# Tuning a minibinder against a laminin IV type A domain protein

The target, a laminin IV type A domain-containing protein from Acidobacteriota: MPPTRSTAIAAGVLACLLGGRAPLRSQERTLIAHDFEGPTHGWLVSGDTGAAEPQVHASDGHPGGYISYADEALGETWYFRAPDCVLRALSAAEHGTLSYNLKQSADVVGIVEDDVVIVGPAGRLSFRFPTSPGTTWTPFSVTLAAGSGWRWNWNRPASEEQIHSVLANPTSLEIRGEYHTGPDEGGLDTVVLTAGGVSPRP

The starting binder, 84 residues long: GLSNDEVARRFARYVSRNVPGFTAEDARIAREEALKESGEADPLVAAAYFYKEAAKHLEPESREEFRKHIERFARRLYERMYGQ

The site spans strands and loops of the target, including acidic D48, E76, E174 and E178, basic R124 and aromatic W154. The binder meets it mainly with helix 1 and helix 4. Each mutant is built on, and compared with, the best design so far, called the template. All structures and outcomes here are computed, and none has been tested experimentally.

## 1. What does Y14K + P20S do?

Prediction: Binding is weaker. In helix 1, Y14 rests against target E76, whereas K14 forms a salt bridge with target E113. The loop residue P20 leaves target P121 and G123 as it becomes serine, which hydrogen-bonds to target R124 and N153. Helix 4 also sheds contacts, so the new polar bonds may not repay the lost packing.

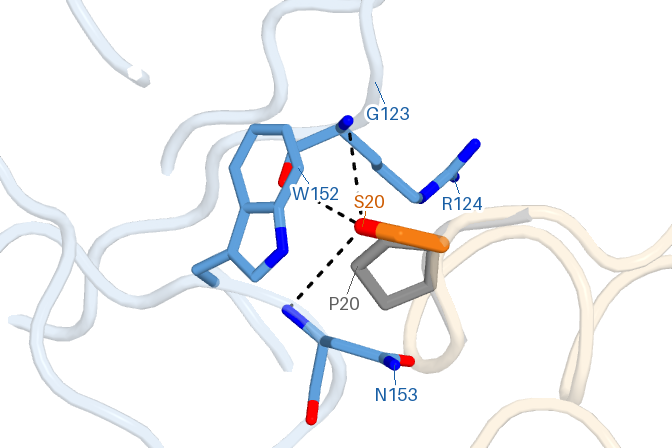
P20S near target R124 and N153, with the old binder overlaid on the new pose; old side chains are gray, new ones orange and target residues blue. Only one of the repeated predictions is pictured each time, with dashes for its possible hydrogen bonds; only those that persist from model to model count as bonds in the text.

## 2. How does L2F + M81K fare?

Prediction: Computed binding is about the same, and the template stays. Binder L2 lies against target L74, and M81 only grazes it. Neither replacement keeps a steady contact, which suggests that this edge of the interface contributes little.

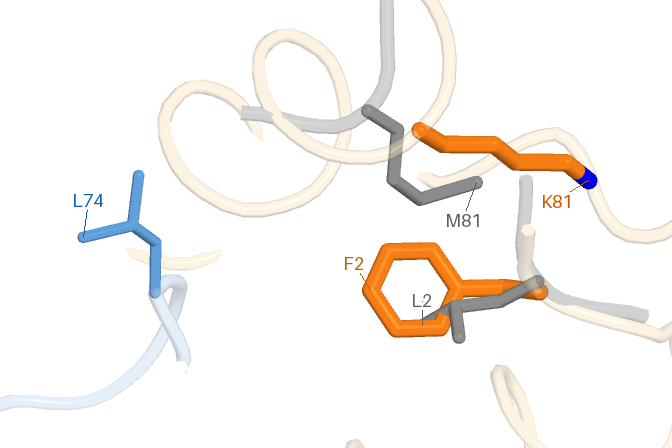
L2F + M81K beside target L74.

## 3. What comes of N18R + S62D?

Prediction: Affinity is essentially unchanged, so neither mutation is kept. In helix 1, R18 gives up asparagine's hydrogen bond to target R124 for a salt bridge with target E76. In helix 4, D62 trades serine's bond to the target N153 backbone for one to N155, and pairs with target R156. These exchanges may simply balance.

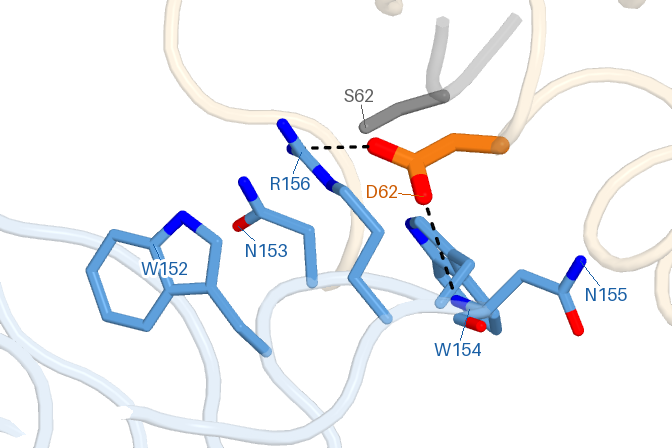
S62D beside target N153 through R156.

## 4. What about R17Y + N18Q?

Prediction: Binding is far weaker, and the binder has no reliable placement. In the template, R17 hydrogen-bonds to target S46 and forms salt bridges with target E76 and E174, while N18 bonds to target R124. Tyrosine cannot supply arginine's charge, a plausible cause, although the longer glutamine may contribute.

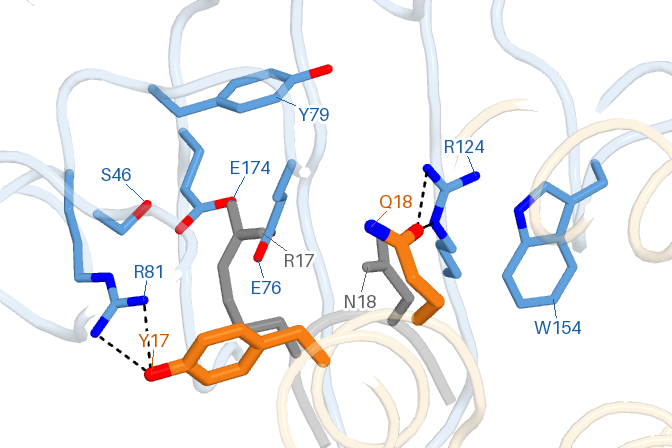
R17Y + N18Q among target S46, E76, R124, W154 and E174.

## 5. How does A30G + F73Y compare?

Prediction: The pair is computed to be favorable and becomes the template. In helix 4, Y73 keeps phenylalanine's contacts with target D48, G75 and E76, and its hydroxyl can now hydrogen-bond to D48. Binder H69 also gains a bond to target E113. Position 30, in helix 2, has no steady target contact, so tyrosine is the likelier contributor, though it is not tested alone.

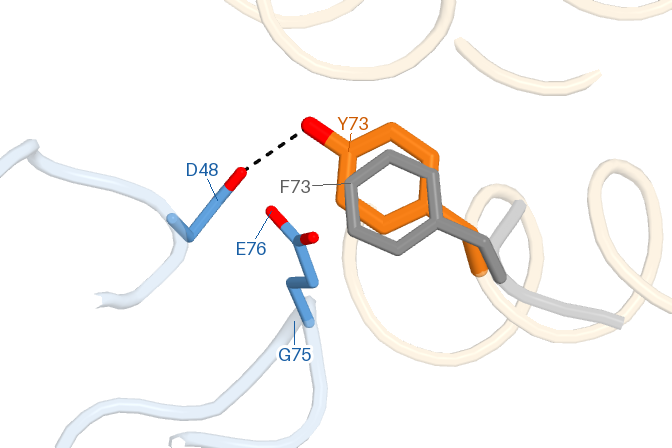
F73Y beside target D48, G75 and E76.

## 6. What happens with R17I + H69L?

Prediction: Affinity falls sharply, leaving the binder's position uncertain. Isoleucine cannot reproduce R17's bonds to target S46, E76 and E174. In helix 4, leucine cannot make the hydrogen bond to target E113 that H69 forms while lying against target W154. Both mutants lacking R17 fare very poorly, which implicates the arginine, but each carries another mutation.

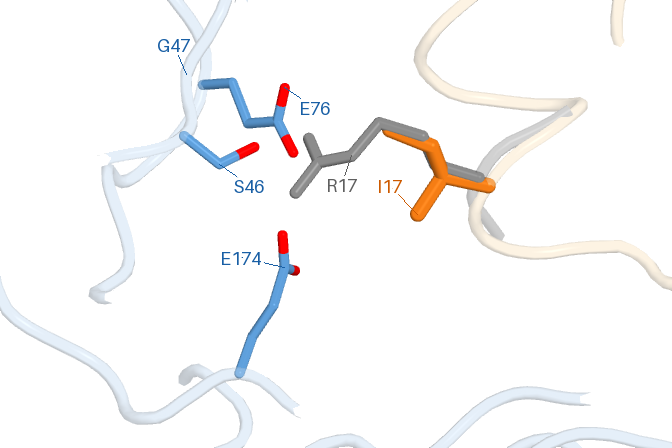
R17I near target S46, E76 and E174.

## 7. What is the effect of R10L + L77V?

Prediction: Computed binding goes down. In helix 1, L10 still touches target D48 but cannot form arginine's salt bridge with it, and binder Y73 loses its packing there too. In helix 4, position 77 only brushes the target as either leucine or valine. Losing the charge beside D48 seems the likelier cost.

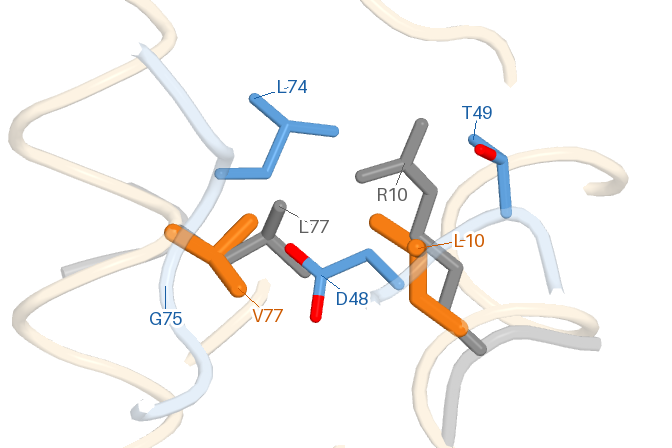
R10L + L77V near target D48 and G75.

## 8. Where does Y14K + R76K lead?

Prediction: Binding holds roughly level, and the template is unchanged. This time K14 forms a salt bridge with target E76, which tyrosine merely touched. In helix 4, R76 hydrogen-bonds to target G75 and T77 and pairs with target E178, whereas K76 makes only glancing contacts. The new salt bridge may offset those losses.

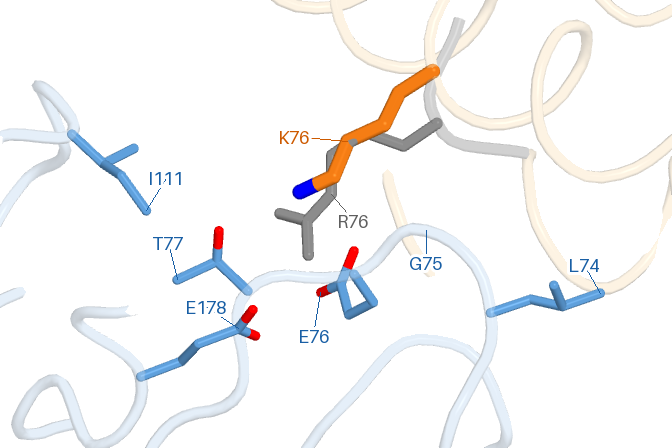
R76K near target G75, T77 and E178.

## 9. What does N18A + R76M change?

Prediction: The calculation disfavors this pair. A18 stays against target W154 but loses the hydrogen bond to target R124. M76 settles against target T77 and I111, without arginine's hydrogen bonds or its bridge to target E178. Binder R17 also loses its bridge to target E76. Nonpolar contact appears to be a poor substitute for this polar network.

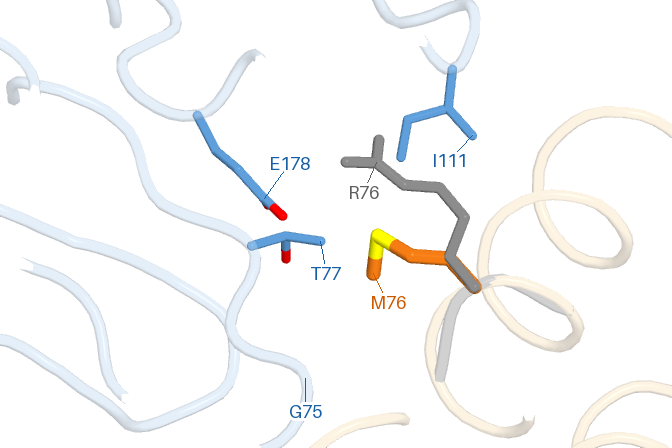
R76M near target T77, I111 and E178, with the old binder overlaid on the new pose.

## 10. How does Y14F fare?

Prediction: Affinity rises, and F14 joins the template. Removing the hydroxyl leaves the ring against target E76. Nearby, binder P20 gains packing against target V119, G120 and P121, while binder H69 and R72 lose hydrogen bonds. The benefit belongs to this mutation and may come from a subtle reseating of the binder.

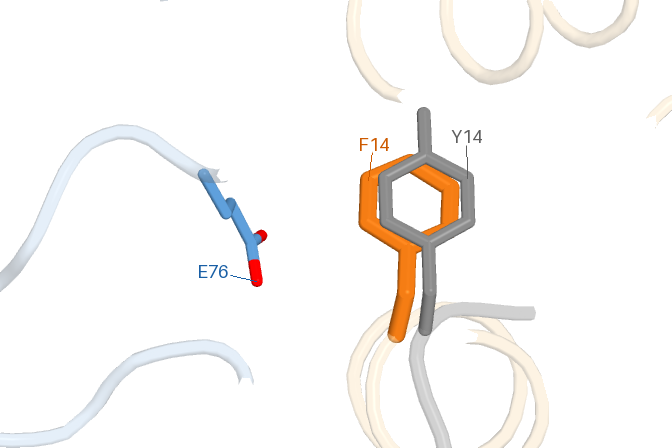
Y14F beside target E76.

## 11. What comes of G39P + L58F?

Prediction: Binding is stronger, and both loop mutations are carried forward. F58 contacts target W154 as leucine did, but offers a broader, aromatic surface. Binder E59 gains a hydrogen bond to target W152, and binder E65 touches target N155. Position 39 makes no steady target contact, though proline might stiffen its loop, so the credit cannot be divided.

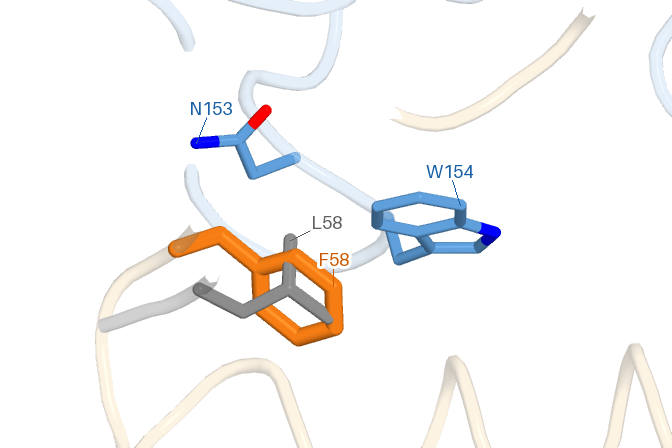
L58F beside target N153 and W154.

## 12. What does R13E do?

Prediction: The mutation is computed to be unfavorable. In helix 1, R13 hydrogen-bonds to the backbone of target D48 and lies along D48, T49 and G50. Glutamate hardly reaches this stretch, and binder R17 loses its bridge to target E174. A shorter, negative side chain probably suits this acidic neighborhood poorly.

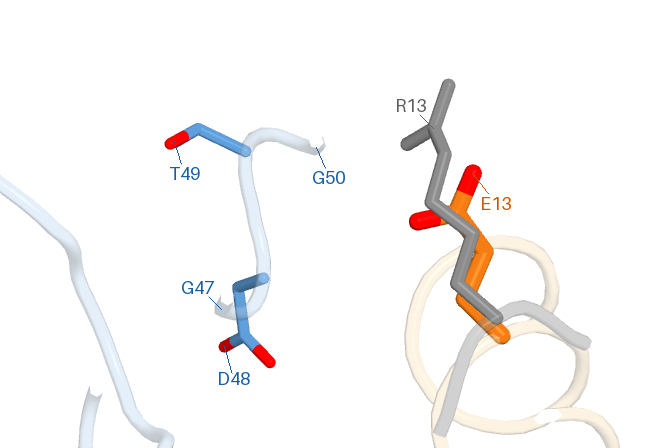
R13E beside target G47 through G50.

## 13. What about L77M + G83L?

Prediction: Computed binding goes up, making this the new template. Binder L77 only skims target D48, whereas the longer, flexible M77 nestles against target E76. Binder H69 regains its bond to target E113. Position 83, in the tail, has no steady contact before or after, so methionine is the more plausible contributor, though the two are not separated.

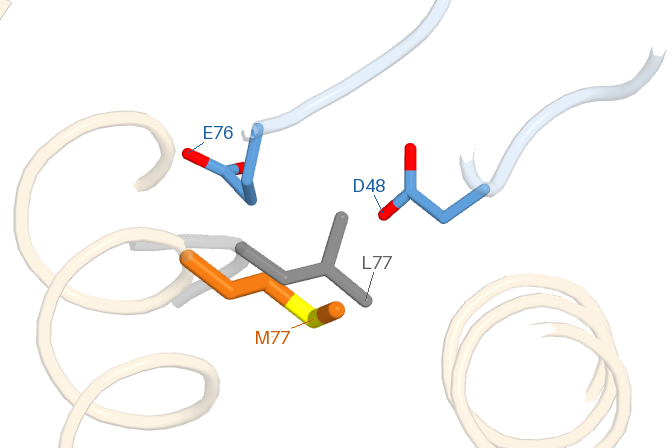
L77M near target D48 and E76.

## 14. How does S62T + R80E compare?

Prediction: Binding is much weaker. T62 loses serine's hydrogen bond to the target N153 backbone and touches target R156 instead. Late in helix 4, R80 forms a salt bridge with target E76, while E80 just lies against target L74. Since position 62 tolerated aspartate in mutant 3, the charge reversal is the stronger suspect, but threonine's branching could also matter.

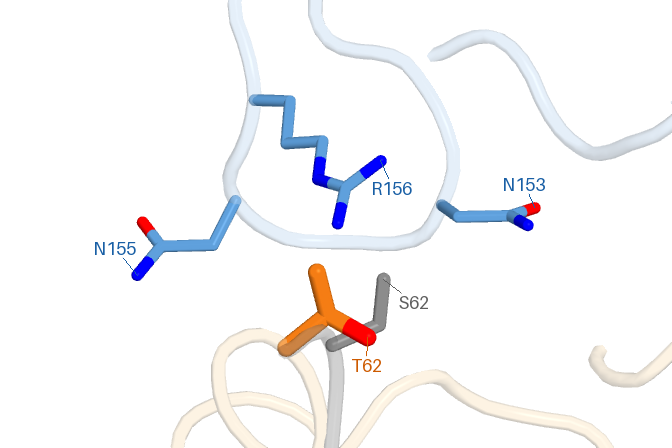
S62T near target N153, N155 and R156.

## 15. What happens with F66W + R76A?

Prediction: Affinity falls steeply. In helix 4, W66 contacts target W154 as phenylalanine did. A76 touches target G75 but loses arginine's hydrogen bonds to target E76 and T77 and its bridge to target E178. Binder N18 and P20 lose packing too. Both lost charge and added bulk may contribute.

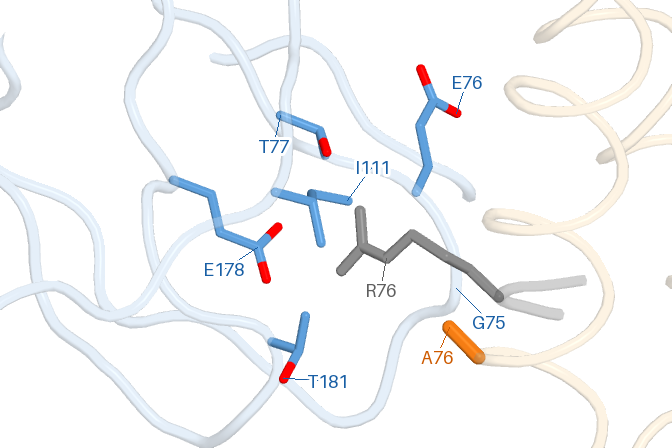
R76A near target G75, E76, T77 and E178.

## What this target wants

The best design is mutant 13, which carries Y14F + A30G + G39P + L58F + F73Y + L77M + G83L. Its interface is confidently modelled, and its predicted binding is far stronger than the starting binder's.

Its sequence: GLSNDEVARRFARFVSRNVPGFTAEDARIGREEALKESPEADPLVAAAYFYKEAAKHFEPESREEFRKHIERYARRMYERMYLQ

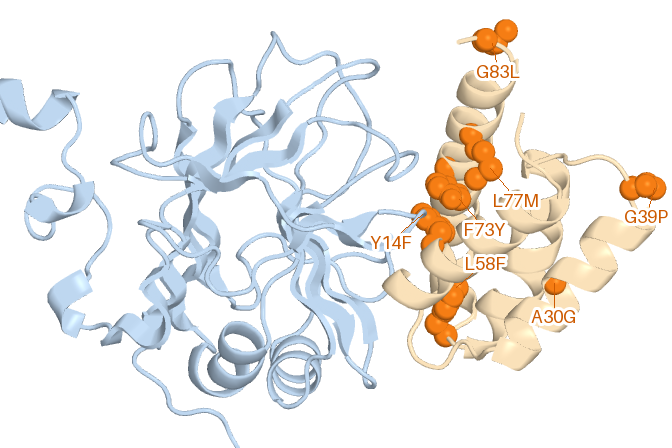
The final complex, with the target pale blue, the binder pale orange and side chains that differ from the start shown as orange spheres.

The predictions favor positive side chains along the target's acidic patch. Binder R10 and R13 lie by target D48, R17 reaches E174, R76 reaches E178 and R80 pairs with E76. Lysine at binder position 76 is tolerated, at least alongside Y14K.

They also favor close packing around target W154, supplied by binder F58, F66 and H69, with N18 and S62 hydrogen-bonding nearby and P20 against the V119–G123 stretch. Near target E76, the preferred binder residues are phenylalanine at 14, tyrosine at 73, which also bonds to target D48, and methionine at 77.

The calculations argue against replacing the arginines at 10, 13, 17, 76 and 80 with neutral or acidic residues. Only R13E shows this in isolation; the other cases rest on paired mutations.